The target was the bacterial mercuric resistance operon regulatory protein. Its site was a largely helical surface on which a hydrophobic patch lay among charged side chains.

Target sequence: MPRFTIGRLAKAAGVGVETIRFYEKRGLIARPKAIGTYREYSPETVDRIHFIKRAQELGFTLAEILELLSFADTPYADRKAAKQFASQKVEEIREKIADLQRIQESLSYLVEQCSGHGPMEGCPIIEALANRKHHPQSLES

Starting minibinder, 69 residues: SYEEMIEELERQIAEKEAEKERFERELAAVPDPGGPRGRELRKMISQLLLQVIALYAALMNVRKALRAQ

Folding the sequences together gives this model.
């Protein structure tokens, strides 16, 4: 069974040591107990980091990924729970994809409305992104 | 065996990762990323991401089961 120092873990997972410490701080991966002069990370920690990276690429926030991981930590021996976990995660991912598609469509429409010329003030894209409730625009005098 | 399951999961992950990287390179070369081909490529990349995420979750659990033996 391979044993990973934090440096070997970083190399195997394709991330920097600072990223590993960040994930530990956020509770996304567990900090192992020290054994002698160093900490030993398990091989599944590498897989867990890959899981996190791919979910981030799909657009999940770290808070959402923490939720996904709580289900991924469910013991494999319970087939009913595993099926329910997978079904729930598929549905959550499906909804995220739909949301991203709606955002893409909205931005595409705004891009079509923008001439690409002139000052940034008044650009439909900027106005939509700046969404200032009860501060319509402006403008100071 | 758990060892055989791990090997198969790792093979599937490598295959899906390679396919995703191929589509990512193609997407980077598309003249109109917002056009039909760009949208199709992004959809395929997202589907591969979902598959890879599920495979890593399975791999984590199989490794835990092997260690518990």
């Amino acid at each position: 069974m391979p044993r990973f120092t934090i440096g070997r873990l970083a190399k195997a997972a394709g991330v920097g040591v600072e990223t590993i410490r960040f994930y530990e701080k956020r509770g996304l991966i567990a900090r192992p107990k020290a054994i002698g002069t160093y900490r030993e990370y398990s091989p599944e920690t590498v897989d867990r980091i890959h899981f996190i990276k791919r979910a981030q690429e799909l657009g999940f926030t770290l808070a959402e990924i923490l939720e996904l991981l709580s289900f991924a930590d469910t013991p494999y021996a319970d087939r009913k729970a595993a099926k329910q976990f997978a079904s729930q995660k598929v549905e959550e991912i499906r909804e995220k994809i739909a949301d991203l598609q709606r955002i893409q469509e909205s931005l595409s429409y705004l891009v079509e409305q923008c001439s690409g010329h002139g000052p940034m003030e008044g650009c439909p894209i900027i106005e939509a992104l700046a969404n200032r409730k009860h501060h319509p625009q402006s403008l100071e005098s | 065996s758990y060892e055989e399951m791990i090997e198969e999961l790792e093979r599937q992950i490598a295959e899906k990762e390679a396919e995703k990287e191929r589509f990512e390179r193609e997407l980077a070369a598309v003249p109109d990323p917002g056009g039909p081909r760009g949208r199709e490529l992004r959809k395929m990349i997202s589907q591969l991401l979902l598959q890879v995420i599920a495979l890593y979750a399975a791999l984590m659990n199989v490794r835990k089961a092997l260690r518990a033996q």

All structures and binding outcomes were computed, not measured. In the starting model, binder helix 2 lay across target Phe51, Ala55 and Leu58 and reached the acidic Glu44, Asp47 and Asp73, while helix 1 formed salt bridges with target Arg54 and Glu57. Each step was compared with the parent sequence, the best design up to that point.

In step 1, Tyr56→Phe was predicted to make the binder far inferior to the parent sequence. Tyr56, on helix 2, had rested against target Asp47, His50 and Phe51, and the variant could not be placed reliably on the target. Because the swap removed only a hydroxyl, that group may have suited the polar surroundings of Asp47 and His50, although no hydrogen bond was identified.

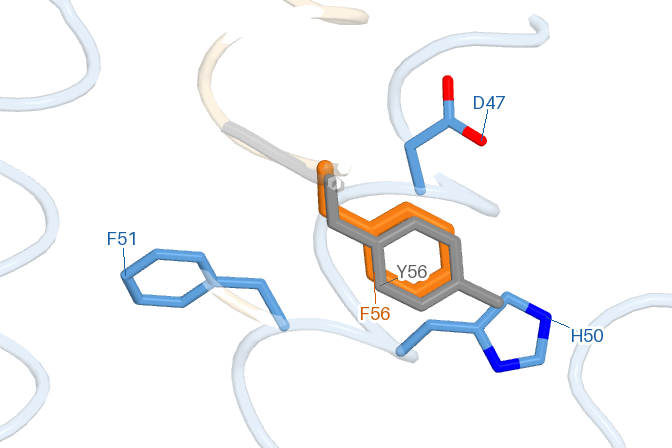
Tyr56→Phe laid onto the parent pose beside target Asp47, His50 and Phe51, with the old side chain gray, the new one orange and target residues blue. Dashes in these pictures mark polar contacts in a single prediction; the text goes by what most predictions agree on, which may be fewer bonds.

With Lys43→Ala applied in step 2, predicted binding was greatly enhanced, and the swap was kept. Neither residue at this helix 2 position made steady contact with the target, and elsewhere binder Met60 lost its packing against target Asp47 and Phe51. The contacts did not explain the gain, though alanine's preference for helices may have stabilized the binder.

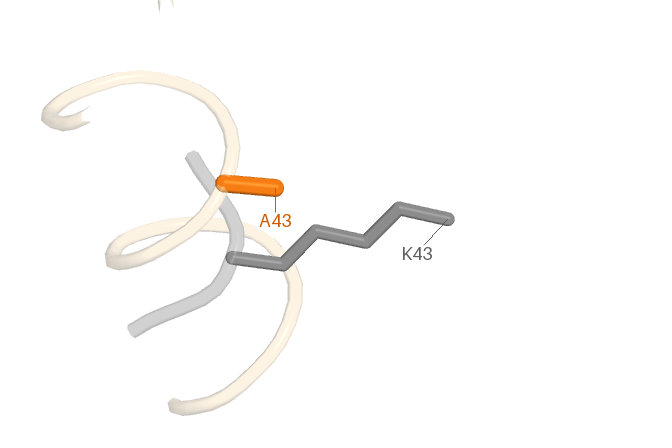
Lys43→Ala, with no target residue near enough to be drawn.

The Arg63→Asn variant of step 3 was expected to bind much more weakly than the parent sequence. Arg63, late in helix 2, had packed against target Pro43 and Glu44 and formed a salt bridge with Asp47. The shorter, neutral asparagine reached only Glu44. Binder Met60 regained its earlier contacts, but these apparently could not replace a positive charge facing an acidic surface.

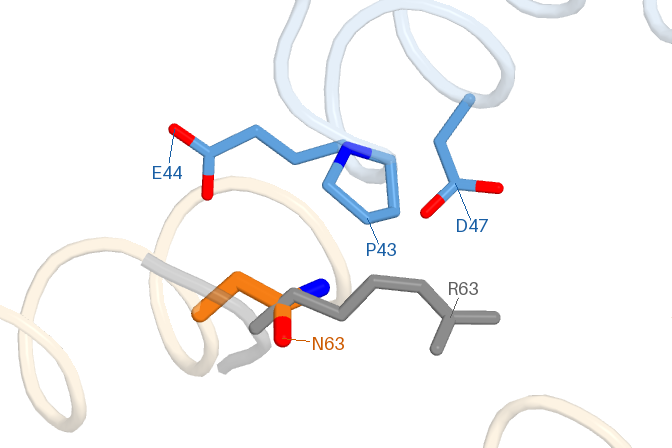
Arg63→Asn with target Pro43, Glu44 and Asp47.

Introduced in step 4, Leu49→Phe produced a large loss in computed binding. Leu49 of helix 2 had fitted against target Arg54, Glu57 and Leu58, whereas the variant had no dependable binding pose. Phenylalanine is also hydrophobic, so the likely difficulty was the size and shape of its rigid ring.

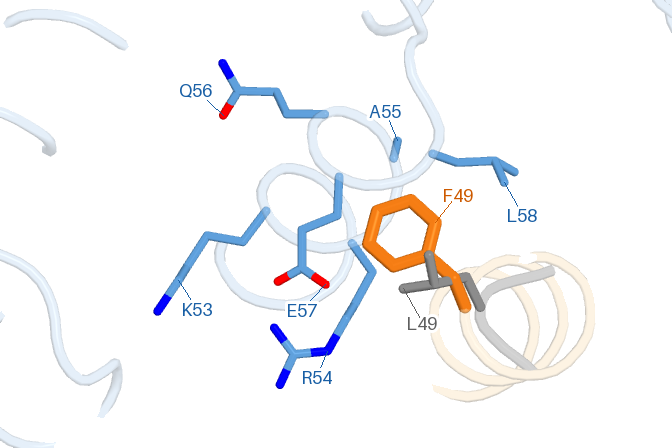
Leu49→Phe laid onto the parent pose, with target residues including Arg54, Glu57 and Leu58.

Carrying Leu49→Pro in step 5, the binder was predicted to bind far worse than the parent sequence. Leucine's contacts with target Arg54, Glu57 and Leu58 again gave way to an uncertain placement. Proline lacks both leucine's reach and a backbone amide hydrogen, so it probably disturbed the helix as well as the packing.

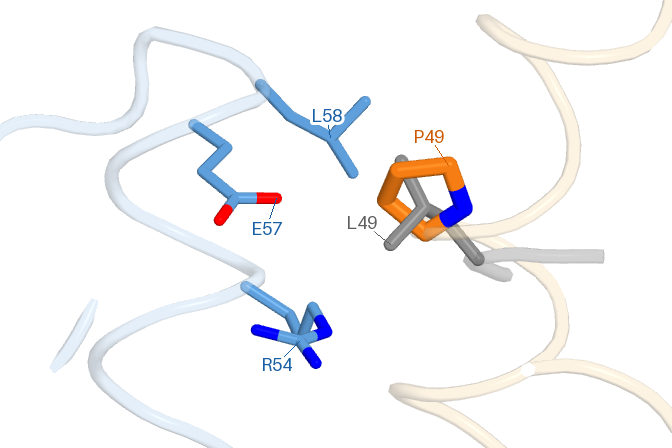
Leu49→Pro with target Arg54, Glu57 and Leu58.

In step 6, Ile53→Met made the binder superior to the parent sequence in modelled binding and was carried forward. Ile53, in the middle of the helix 2 interface, had touched target Phe51, Arg54, Ala55 and Leu58, and methionine retained all but Leu58. The gain thus involved no new partner; a flexible, unbranched chain may simply have fitted the hydrophobic patch more comfortably.

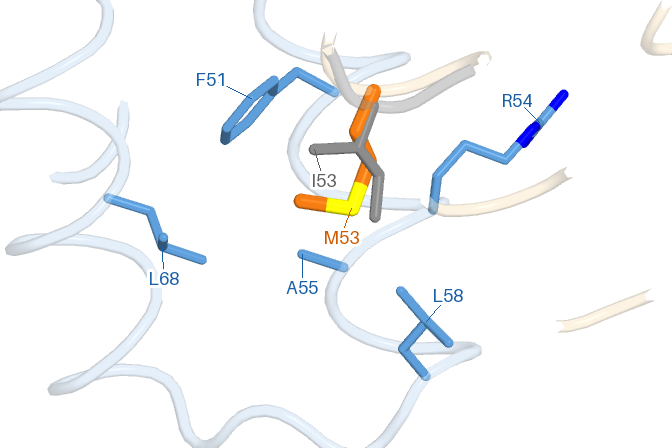
Ile53→Met with target Phe51, Arg54, Ala55, Leu58 and Leu68.

With Phe23→Tyr/Met44→Arg/Leu49→Ala/Met53→Ile applied in step 7, predicted binding was sharply reduced, and no reliable complex emerged. Binder Phe23 and Met44 had made no lasting target contact. Alanine shortened the side chain that had met target Arg54, Glu57 and Leu58, while isoleucine reversed the preceding swap. Lost packing was a plausible cause, but no single swap was isolated.

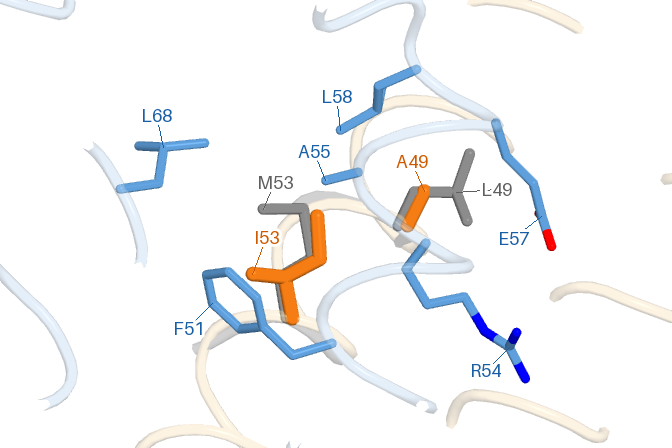
Met53→Ile and Leu49→Ala laid onto the parent pose, with target residues including Phe51, Arg54, Glu57 and Leu58.

The Met60→His variant of step 8 showed far weaker computed binding than the parent sequence. Met60 of helix 2 had lain against target Glu44, Arg48 and Ala72, and with histidine the binder's position became uncertain. A shorter, polar ring may have been unable to follow the nonpolar parts of these residues as methionine did.

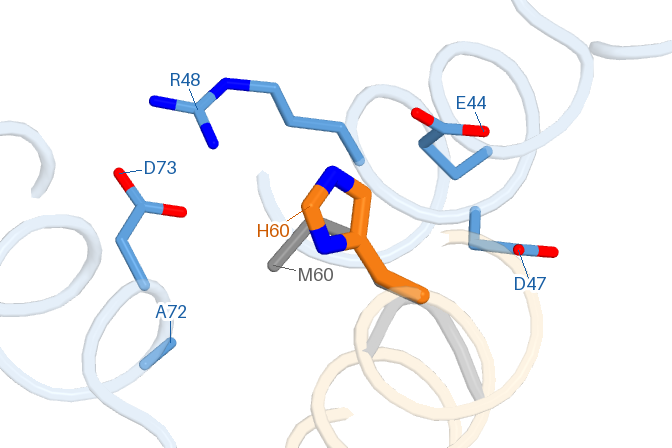
Met60→His laid onto the parent pose, with target residues including Glu44, Arg48 and Ala72.

Introduced in step 9, Glu24→Gln/Val52→Leu/Met53→Ile/Leu66→Tyr produced a large predicted loss in binding. The pose shifted, and binder residue 53 left target Phe51, Arg54 and Ala55 for Ile103, Ser106 and Leu107. Binder residues 24, 52 and 56 moved away from target Glu57, Arg54 and Asp47, respectively, while residue 66 stayed out of contact. Leaving the original patch probably accounted for the loss, though the move could not be traced to one swap.

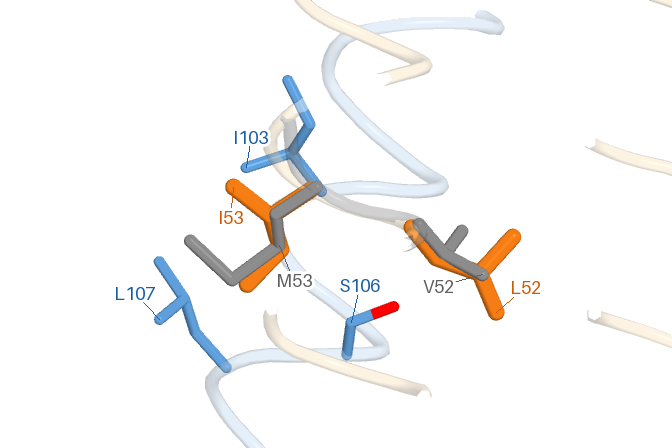
Met53→Ile and Val52→Leu, with the old binder laid onto the new pose beside target Ile103, Ser106 and Leu107.

Carrying Leu49→Ser/Val52→Leu/Met53→Ile/Lys64→Arg in step 10, the binder was expected to bind much worse than the parent sequence. Binder residues 49, 52 and 53 had all packed around target Arg54, and Lys64 against target Glu44, but the variant found no convincing pose. A small, polar serine seemed poorly suited beside target Leu58, although the accompanying swaps may have contributed.

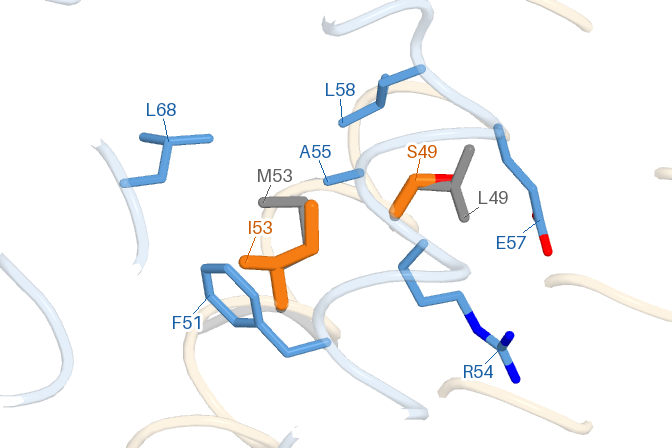
Met53→Ile and Leu49→Ser laid onto the parent pose, with target residues including Phe51, Arg54, Glu57 and Leu58.

In step 11, Glu17→Trp made the binder far inferior to the parent sequence in predicted binding. Glu17 had linked helix 1 to target Arg54 through a salt bridge, and the variant could not be positioned with confidence. Tryptophan removed the charge and added considerable bulk, either of which could have been responsible.

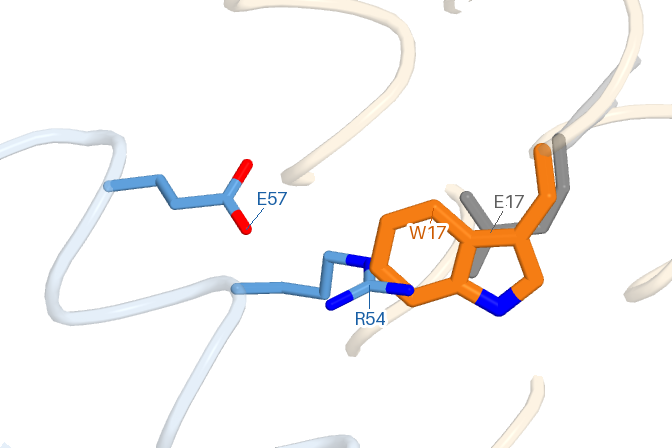
Glu17→Trp laid onto the parent pose beside target Arg54 and Glu57.

With Glu24→Gln applied alone in step 12, modelled binding was maintained, and the parent sequence stayed unchanged. Glu24 of helix 1 had sat near the similarly charged target Glu57, whereas glutamine formed a hydrogen bond to it. This seemingly favorable exchange brought no clear benefit, perhaps because the original repulsion was mild.

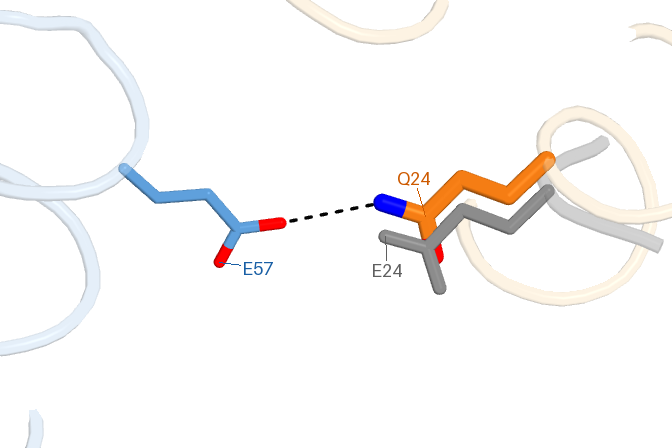
Glu24→Gln with target Glu57.

The Ser46→Arg/Met53→Glu/Leu59→Ser/Met60→Gln variant of step 13 was predicted to bind far more weakly than the parent sequence, and it lacked a reliable pose. Along helix 2, Ser46 had grazed target Leu58, Met53 had covered Phe51, Arg54 and Ala55, Leu59 had met Asp47, and Met60 had met Glu44, Arg48 and Ala72. Together the swaps made this face much more polar, which probably undermined its packing.

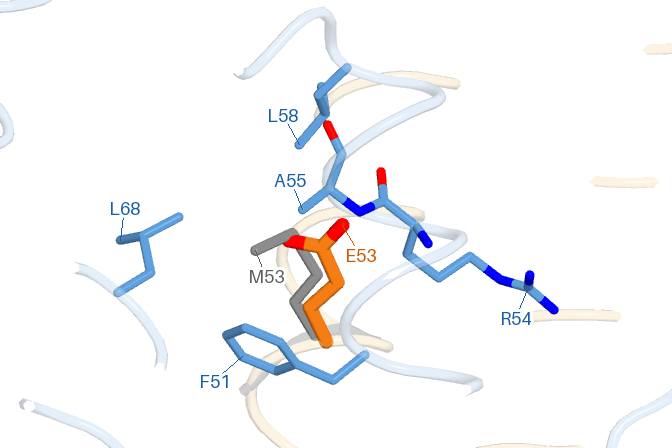
Met53→Glu laid onto the parent pose, with target residues including Phe51, Arg54 and Ala55.

Introduced in step 14, Phe23→His produced no net change in computed binding and was not retained. Neither ring at this helix 1 position engaged the target steadily, which may explain why the added polarity was tolerated.

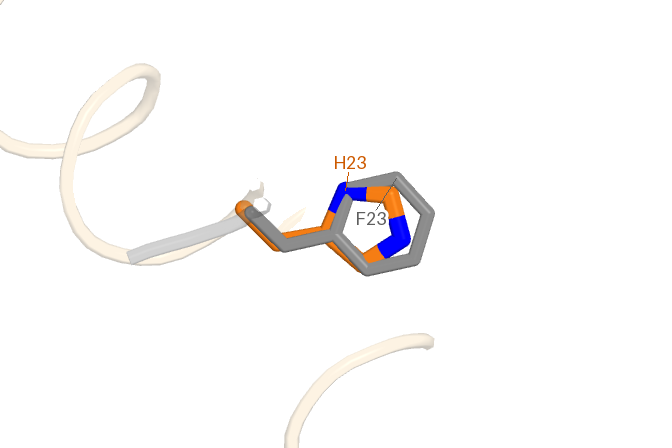
Phe23→His, with no target residue near enough to be drawn.

Carrying Glu21→Asp/Ser46→Ala/Val52→Leu/Leu66→Tyr in step 15, the binder was predicted to bind better and became the parent sequence. Binder residues 21 and 66 made no steady target contact before or after, and Ala46, like serine, only brushed target Leu58. Leu52 kept valine's contact with target Arg54, against which binder Tyr56 now also packed. Closer packing there, or the helical preference of alanine and leucine, may have helped, but the swaps were not separated. Leu52 and Tyr66 had also appeared in step 9, so a poor combination did not rule out its members.

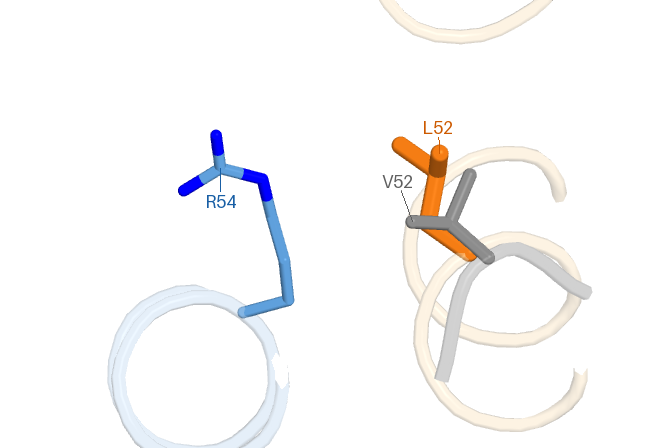
Val52→Leu with target Arg54.

In step 16, Lys64→Arg left the binder on par with the parent sequence in predicted binding, and lysine was retained. Both side chains, near the end of helix 2, packed against target Glu44, formed a salt bridge with Asp73 and lay close to the positive Arg48. Either long, basic residue apparently served.

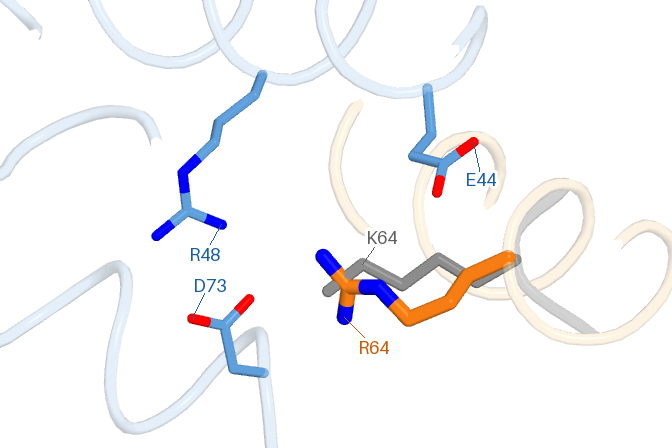
Lys64→Arg with target Glu44, Arg48 and Asp73.

The best design overall came from step 15 and carried Glu21→Asp/Lys43→Ala/Ser46→Ala/Val52→Leu/Ile53→Met/Leu66→Tyr. Its interface was modelled with confidence, and it was predicted to bind far better than the starting design.

Final sequence: SYEEMIEELERQIAEKEAEKDRFERELAAVPDPGGPRGRELRAMIAQLLLQLMALYAALMNVRKAYRAQ

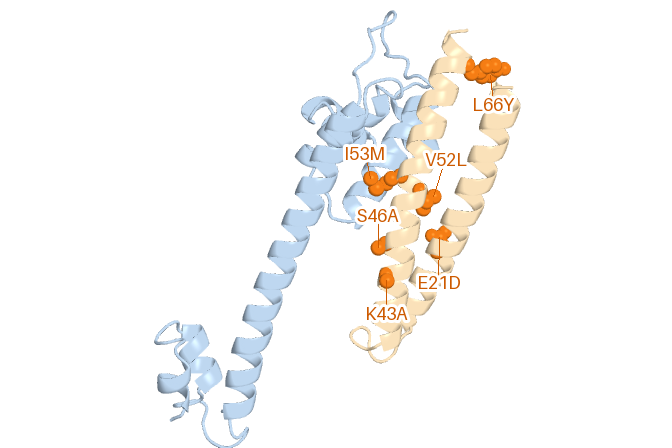
The whole final complex, with the target pale blue, the binder pale orange and side chains that differ from the start as orange spheres.

Overall, the predictions favored a helix presenting well-fitted nonpolar side chains to target Phe51, Ala55, Leu58 and the stem of Arg54. On the binder, this meant leucine at 49, methionine over isoleucine at 53, and tyrosine with its hydroxyl at 56, with Leu50, Leu52 and Ala57 completing the surface. Farther along, Leu59 met target Asp47, and methionine was preferred to histidine at 60. Away from the interface, alanine at 43 was strongly favored over lysine.

Around this core, the predictions favored complementary charges: binder Glu17 against target Arg54, Arg63 against Asp47, and lysine or arginine at 64 against Asp73. Binder Lys20 and Arg67 added salt bridges, and Asn61 a hydrogen bond to the target backbone, but these were never varied. Positions 23 and 24 tolerated histidine and glutamine, respectively. The changes to avoid, by these predictions, were phenylalanine or proline at 49, and probably small residues there too, as well as removing the Tyr56 hydroxyl, making the packing face polar, and giving up the salt bridges at 17 or 63.